# Designing a minibinder against multiubiquitin

The target was multiubiquitin from *Bradyrhizobium erythrophlei*.

Target sequence (possibly a single domain): MEHLNHENDHGGERREFTIKIAVNGVADEWHHHRITYEEVVALAFPTGPTGGDVRYSVSWTKPDGQEGSLRPGHSIDVVKDMEFDVRNTDKS

Starting binder sequence: QKKKKKKAKAKKMSPKDQVKYLRRLLKYYQRRYRKRARYYREDAAEIRRKGDKSPDRLRNLRNMGNYNRKLKAKIRRLRRALRAAIRALRRQ

This is the structural model for those sequences.
């Protein structure tokens, strides 16, 4: 048994596809070109989108100042530094 | 047949464009900060009024506050940069 060439492929800068985002002020990394309403809500409230009576409004802001909303069952293209605000819209 | 030498121009933003860029950026973060500070105060008041002890809501409120402080610091830094850029523009 002779020497095995143990070559570590040191491609160390192999970056998976990632896009930096923030949800309710918490930085996160997203690994897809799109994100759904349900995924954004789960990032904001991991223990608890619950019940049919709990509603979340999801809005987004891009660094260029564009703003919009994301509705249940819909998705949106993710851009770098995109910010999401997830708010519980329970009636008082 | 001699080609005109094209000097590689240094890639730098003109002073006028730098001021314009910083003003736009400052407006964006100021608007963002005011909106998020308002959301923080509204959510904090609701949590206190209802005695809401949801771990997700309390954690979210803390994260919002931390992010808002970072935004405020960013705005102060941008204001200083903008003043410096304006002074540089006036010297030309």
């Amino acid at each position: 048994m002779e020497h095995l060439n143990h070559e570590n492929d040191h491609g160390g800068e192999r970056r998976e596809f990632t896009i930096k985002i923030a949800v309710n002020g918490v930085a996160d990394e997203w690994h897809h070109h799109r994100i759904t309403y349900e995924e954004v809500v789960a990032l904001a409230f991991p223990t608890g989108p619950t019940g049919g009576d709990v509603r979340y409004s999801v809005s987004w802001t891009k660094p260029d100042g564009q703003e919009g909303s994301l509705r249940p069952g819909h998705s949106i293209d993710v851009v770098k530094d995109m910010e999401f605000d997830v708010r519980n819209t329970d009636k008082s | 047949q001699k080609k005109k030498k094209k000097k590689a121009k240094a890639k730098k933003m003109s002073p006028k464009d730098q001021v314009k860029y910083l003003r736009r950026l400052l407006k964006y973060y100021q608007r963002r900060y005011r909106k998020r500070a308002r959301y923080y105060r509204e959510d904090a008041a609701e949590i206190r009024r209802k005695g809401d002890k949801s771990p997700d809501r309390l954690r979210n409120l803390r994260n919002m506050g931390n992010y808002n402080r970072k935004l405020k610091a960013k705005i102060r830094r941008l204001r200083r940069a903008l003043r410096a850029a304006i002074r540089a523009l006036r010297r030309q």

All structures here were computed rather than measured, so every effect on binding is a prediction.

## R31L/Y67N

The first mutant replaced R31 in the binder's helix 2 and Y67 in helix 3. The starting design could not be placed reliably on the target, so neither residue had known contacts. When modeled, R31L/Y67N appeared to impair binding. Its placement was also uncertain, leaving no structural reason why losing a charge and an aromatic ring should hurt.

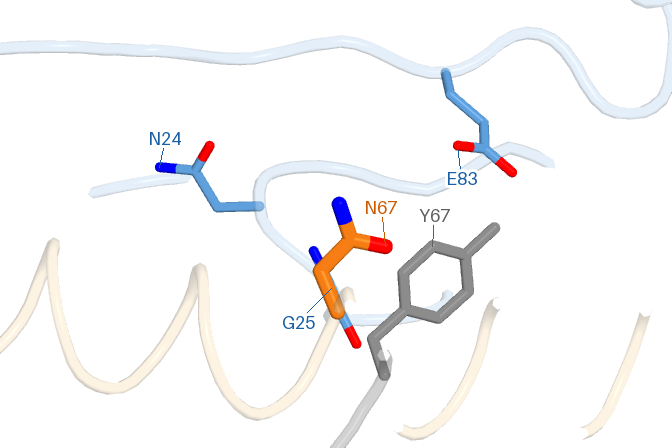
Y67N, with the old side chain in gray, the new one in orange, and target N24, G25 and E83 in blue. These views use one predicted model apiece and draw its polar contacts as dashes; only those that persist from model to model count as bonds in the text.

## R32Y/R36Q

Binder R32 and R36, a turn apart in helix 2 and without assignable partners, became an aromatic tyrosine and a neutral glutamine. The prediction was a worse binder. No dependable complex emerged, and the effects of the two mutations could not be separated.

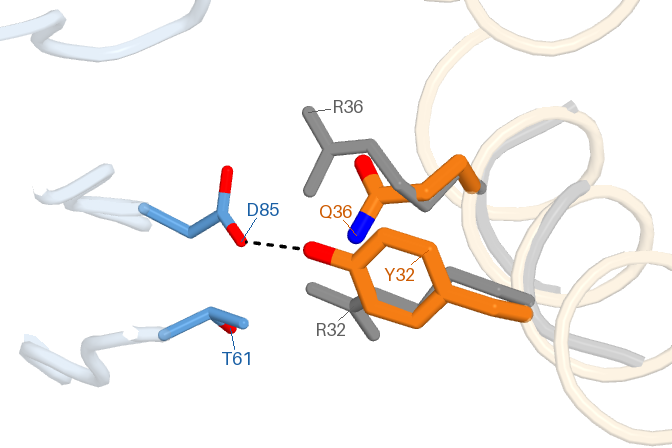
R32Y/R36Q with target T61 and D85, the old binder superimposed on the new pose.

## R32M/R36I

The same arginines of the starting design were exchanged for hydrophobic methionine and isoleucine. The modeled hold on the target was looser, and the docking stayed unresolved. Both mutants at this pair removed positive charge, a possible cause that no contacts could confirm.

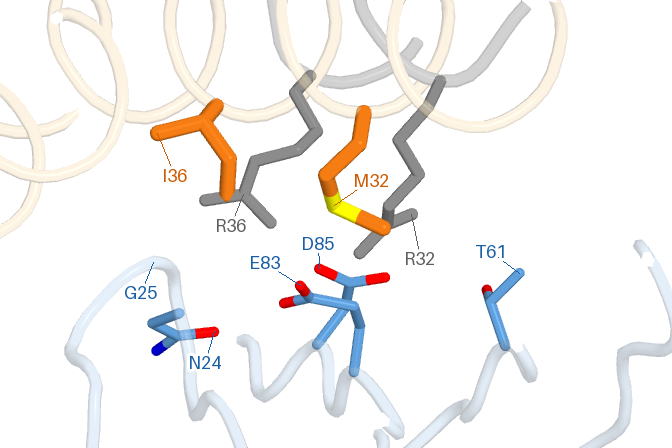
R32M/R36I with target N24, G25, T61, E83 and D85.

## D43Y/D56G

This mutant removed acidic side chains from the binder at D43 in helix 2 and D56 in helix 3, neither with established contacts. Built from the starting design, it was predicted to be the weaker binder. Glycine can destabilize a helix, but without a trustworthy complex that explanation remained a guess.

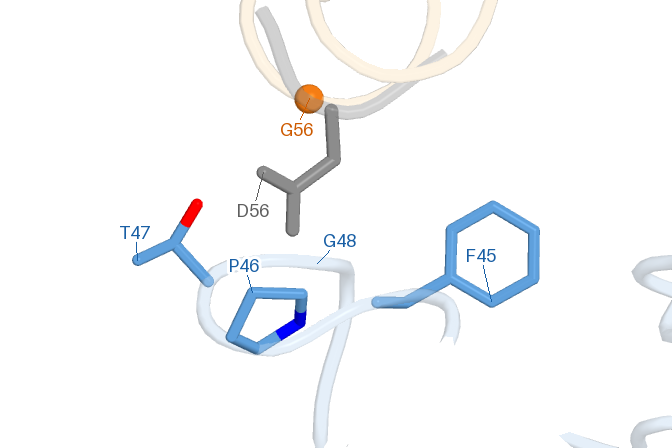
D56G with target F45, P46, T47 and G48.

## R32E/N60D

R32E reversed a charge in the binder's helix 2, and N60D added a negative one in helix 3. What the old residues touched was unknown. Once both were made, the computed interaction was undermined. The binder had become less positive, though its uncertain position prevented any more specific reading.

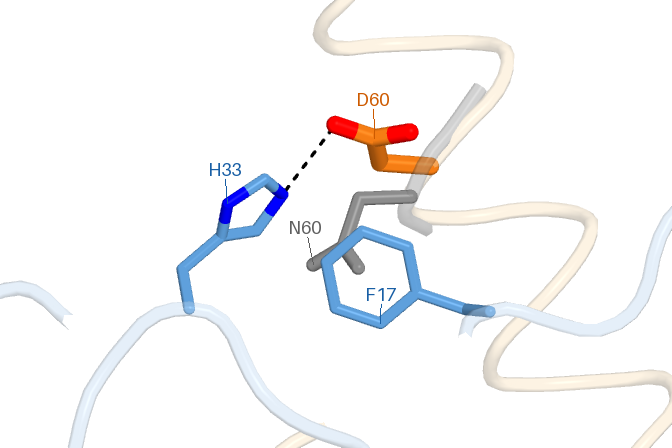
N60D with target F17 and H33, the old binder superimposed on the new pose.

## R36K/N60G

Next, binder R36 became lysine, keeping its charge, while N60 lost its side chain. Neither had a defined partner. The prediction was reduced binding, again with no settled arrangement on the target. Preserving charge did not protect this pair, although either mutation could have been responsible.

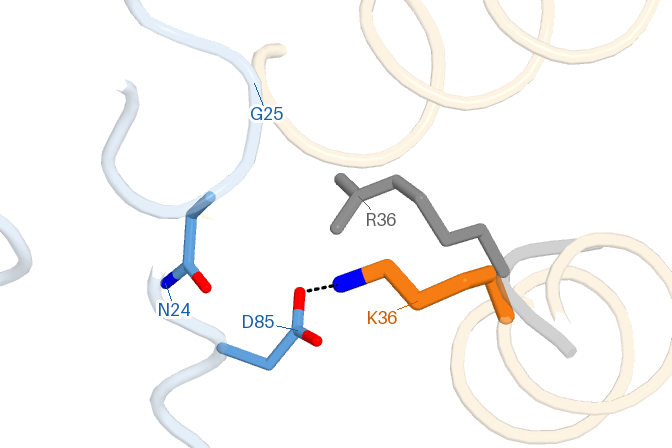
R36K with target N24, G25 and D85.

## K35R/D56N

K35R swapped one basic residue for another in the binder's helix 2, and D56N neutralized an acid in helix 3, both at sites with undetermined contacts. In the model, the pair appeared to weaken binding. No reliable interface explained why, and the starting design remained the best so far.

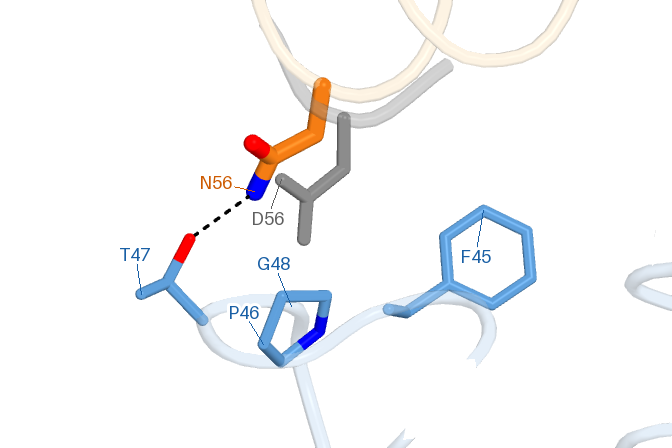
D56N with target F45, P46, T47 and G48.

## R32H/S54N

Binder R32 became histidine, and S54, in the loop between helices 2 and 3, became asparagine. Neither old residue had identifiable partners. The result was a far better predicted binder, and both mutations were carried forward.

The binder now had a well-defined place on the target. H32 lay against target T61 and E83 and hydrogen-bonded to E83, whereas N54 made no lasting contact. A compact ring may have fitted this spot on the target's strands better than a long, flexible arginine, although no mutant isolated R32H.

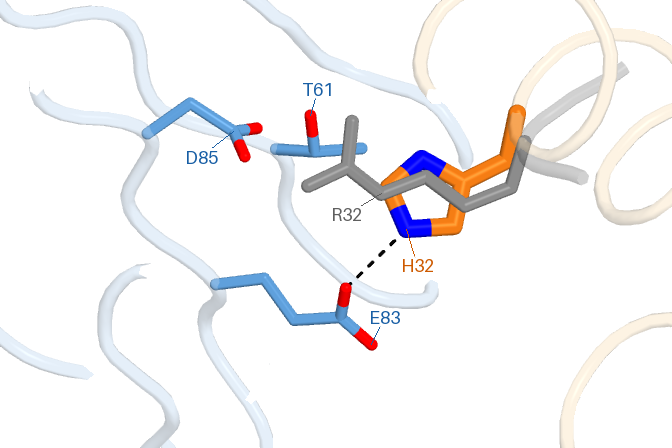
R32H with target T61, E83 and D85.

## E46D/M64I

Binder E46 in helix 2, which only grazed target N88 and K91, was shortened to aspartate. M64 in helix 3, which rested on target N24, became isoleucine. The predicted grip was tighter, making this the best design so far.

I64 still rested on N24. D46 sat near the similarly charged target D90, and binder Y67 lost its packing against target E83. Neither change looked favorable, so the contacts did not explain the gain. The less flexible isoleucine may have been easier to hold in place.

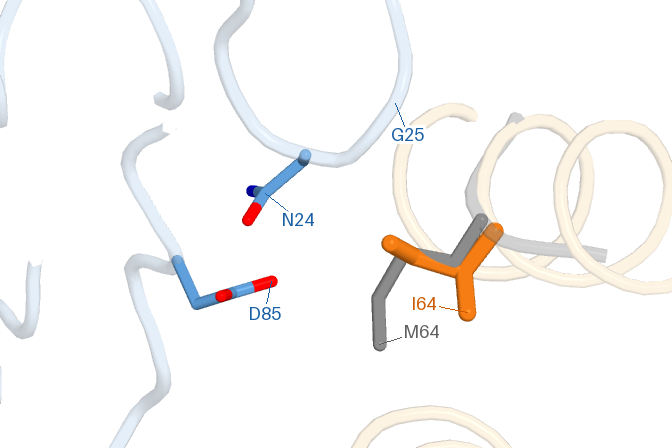
M64I with target N24, G25 and D85.

## R57K/L61N

Both mutations lay in the binder's helix 3, where R57 leaned on target N88 and L61 had no persistent target partner. Against the best design so far, this mutant was computed to bind more weakly.

K57 merely brushed target F45 and N88, while binder Y28 gained contact with target T61. Lysine lacks arginine's broad, flat guanidinium group and may have packed less well. Asparagine is also a poorer helix former than leucine, so L61N could have contributed.

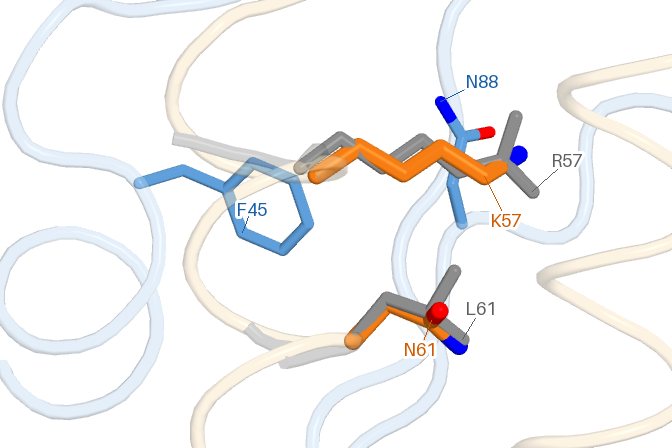
R57K/L61N with target F45 and N88.

## K5E/R57K

R57K, at the contact with target N88, was now paired with a charge reversal at binder K5, a loop residue with no regular target contact. With these in place, the predicted interaction suffered.

This time K57 both packed against N88 and hydrogen-bonded to it, and binder Y28 again reached target T61. However, binder N54 lost a hydrogen bond to target T50 that it made in the best design so far. That loss, or the altered charge, may have outweighed the new bond.

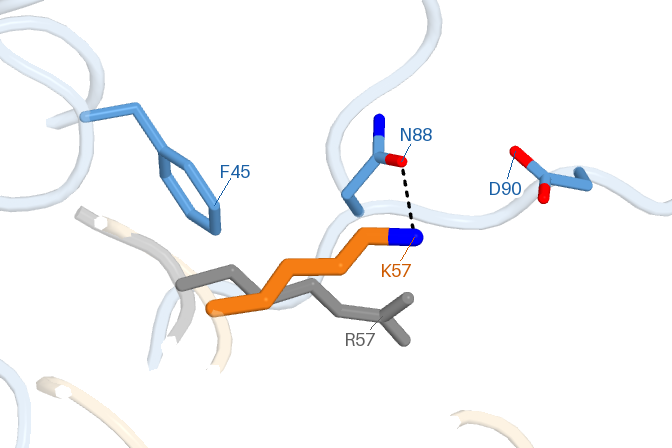
R57K with target F45, N88 and D90.

## A37I/R57K

Binder A37 in helix 2, which did not steadily touch the target, became isoleucine, while lysine again replaced the arginine beside target N88. The prediction was sharply reduced binding.

K57 only skimmed target F45 and N88, and binder Y28 shifted from target P63 to T61. Target D90 lost its salt bridge with binder K50 as well as its unfavorable neighbor, binder D46. The bulky isoleucine may have displaced helix 2. Every mutant containing R57K had fared worse, suggesting a preference for arginine, though each carried another mutation.

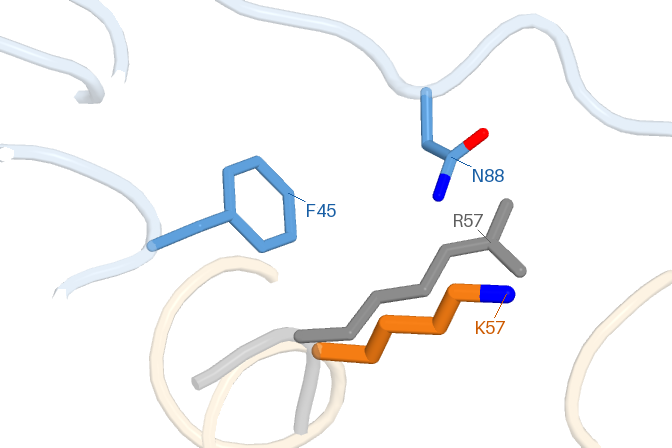
R57K with target F45 and N88.

## R36Q/D56A

Binder R36 formed salt bridges with target E83 and D85. Binder D56 nestled against the target loop of F45, P46 and T47, hydrogen-bonding to the backbone and side chain of T47. Modeling them as glutamine and alanine appeared to impair binding severely.

The binder could no longer be positioned with any certainty. Glutamine cannot form salt bridges, and alanine's methyl group cannot hydrogen-bond, so the mutant probably lost an anchor on each of helices 2 and 3. Their separate costs were unknown.

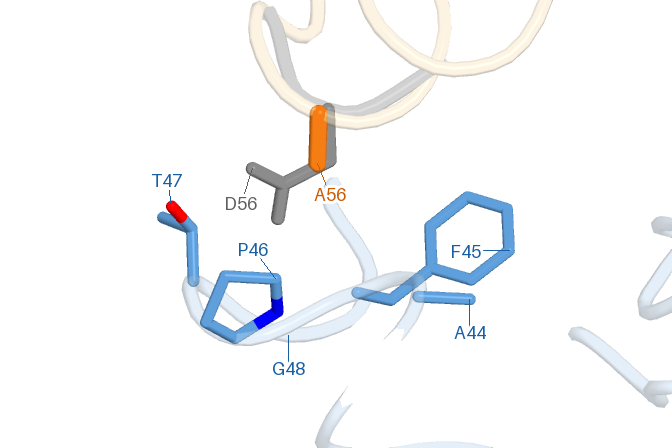
D56A with target A44, F45, P46, T47 and G48, the mutant superimposed on the earlier design's pose.

## Y28I/H32Y

In the binder's helix 2, Y28 lay against target P63 and G65, and H32 at this stage touched only target T61. They became isoleucine and tyrosine, respectively. The model indicated a better binder, and both mutations were kept.

I28 packed against target D64 and G65. Y32 covered target T61 and G65 and hydrogen-bonded to the backbone of K62, G65 and Q66. Binder R24 and R31 gained hydrogen bonds to the target backbone at D64 and G65, respectively, and binder R36 gained one to T61. The bond from binder N54 to target T50 disappeared.

Tyrosine's longer reach plausibly suited these exposed backbone groups, with the smaller I28 making room. Y32 had also appeared in the unfavorable R32Y/R36Q mutant, so any benefit probably depended on its surroundings, perhaps including R36.

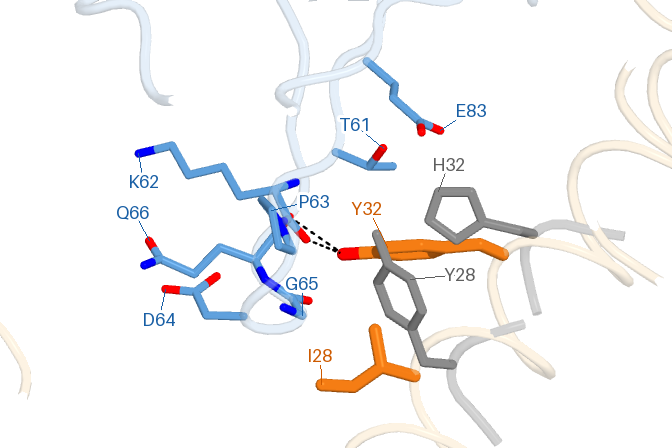
Y28I/H32Y with target T61, K62, P63, D64, G65, Q66 and E83.

## K5E/R36M

Binder K5, still without a stable target partner, became glutamate. Methionine replaced R36, which now hydrogen-bonded to target T61, formed salt bridges with E83 and D85, and packed against D85. The computed hold was far looser, and no credible docking remained.

Methionine offers length but lacks arginine's charge and hydrogen-bond donors. Together with R36Q/D56A, this suggested that the acidic patch needed a basic partner, although K5E had also appeared in an earlier unfavorable mutant.

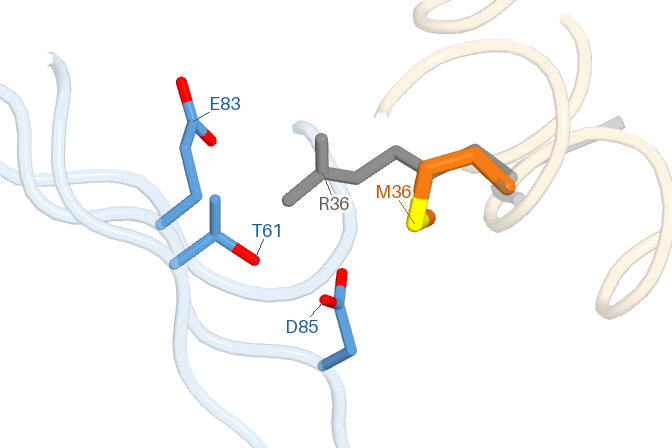
R36M with target T61, E83 and D85.

## A10L/R83A

Binder A10 in helix 1 was enlarged to leucine, and R83 in helix 3 was trimmed to alanine. Neither consistently touched the target. The mutant was predicted to bind about as well as the best design so far and was not kept. The new residues also stayed out of the interface, which likely explained the tolerance. A new salt bridge between binder K2 and target D81 brought no evident benefit.

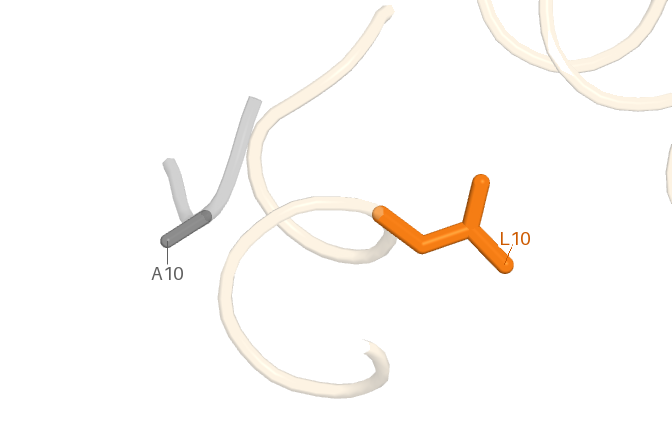
A10L, with the old binder superimposed on the new pose and no target residue near enough to draw.

## K12G/R77A

This mutant removed positive charges at binder K12, in a loop, and R77, in helix 3, both lacking sustained target contacts. The modeled interaction was essentially preserved, and the mutations were not adopted. G12 and A77 did not engage the target either, suggesting that these charges were dispensable.

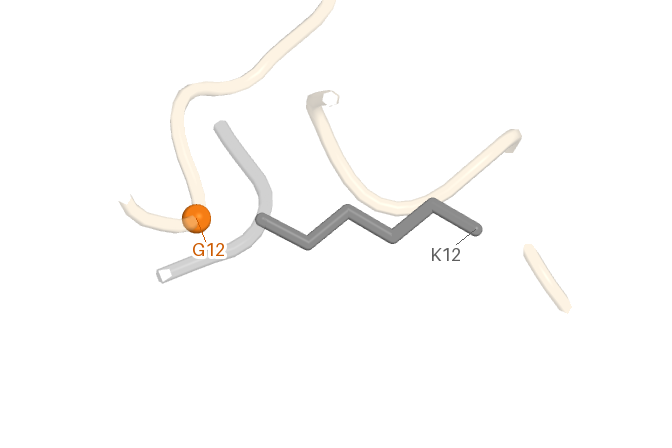
K12G, with no target residue near enough to draw.

## What the target wants from a binder

The best design overall came from the Y28I/H32Y mutant. Relative to the start, it carried Y28I/R32Y/E46D/S54N/M64I and was predicted to bind far better, with a well-defined interface.

Final sequence: QKKKKKKAKAKKMSPKDQVKYLRRLLKIYQRYYRKRARYYREDAADIRRKGDKNPDRLRNLRNIGNYNRKLKAKIRRLRRALRAAIRALRRQ

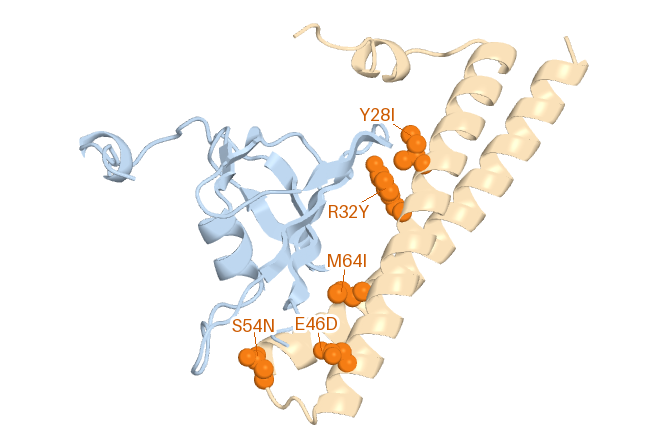
The final complex, with the target in pale blue, the binder in pale orange, and side chains that differ from the start as orange spheres.

The predictions favored a largely polar interface built on the binder's helices 2 and 3. On helix 2, they favored a branched hydrophobic residue at 28 together with tyrosine at 32, facing the target stretch from T61 to Q66, with R24 and R31 bonding to its backbone. Complementary charges lined the helix: binder R31 and K35 met target E67, R36 met E83 and D85, E42 and D43 met R87, and K50 met D90. Binder Y39 added aromatic packing against target D85 and R87.

On helix 3, the favored design had a short hydrogen-bond acceptor, D56, at target T47, and arginine at 57 against target N88. Binder R59 and N60 bonded to the backbone of target A44. Binder N60, N63, I64 and Y67 covered target N24 to V26, with Y67 also bonding to target E83.

The predictions argued most strongly against neutralizing binder R36, and also against replacing D56 or putting lysine at 57. Binder positions 10, 12, 77 and 83 tolerated the changes tried. Because all mutations came in pairs, each preference for a single residue remained an inference.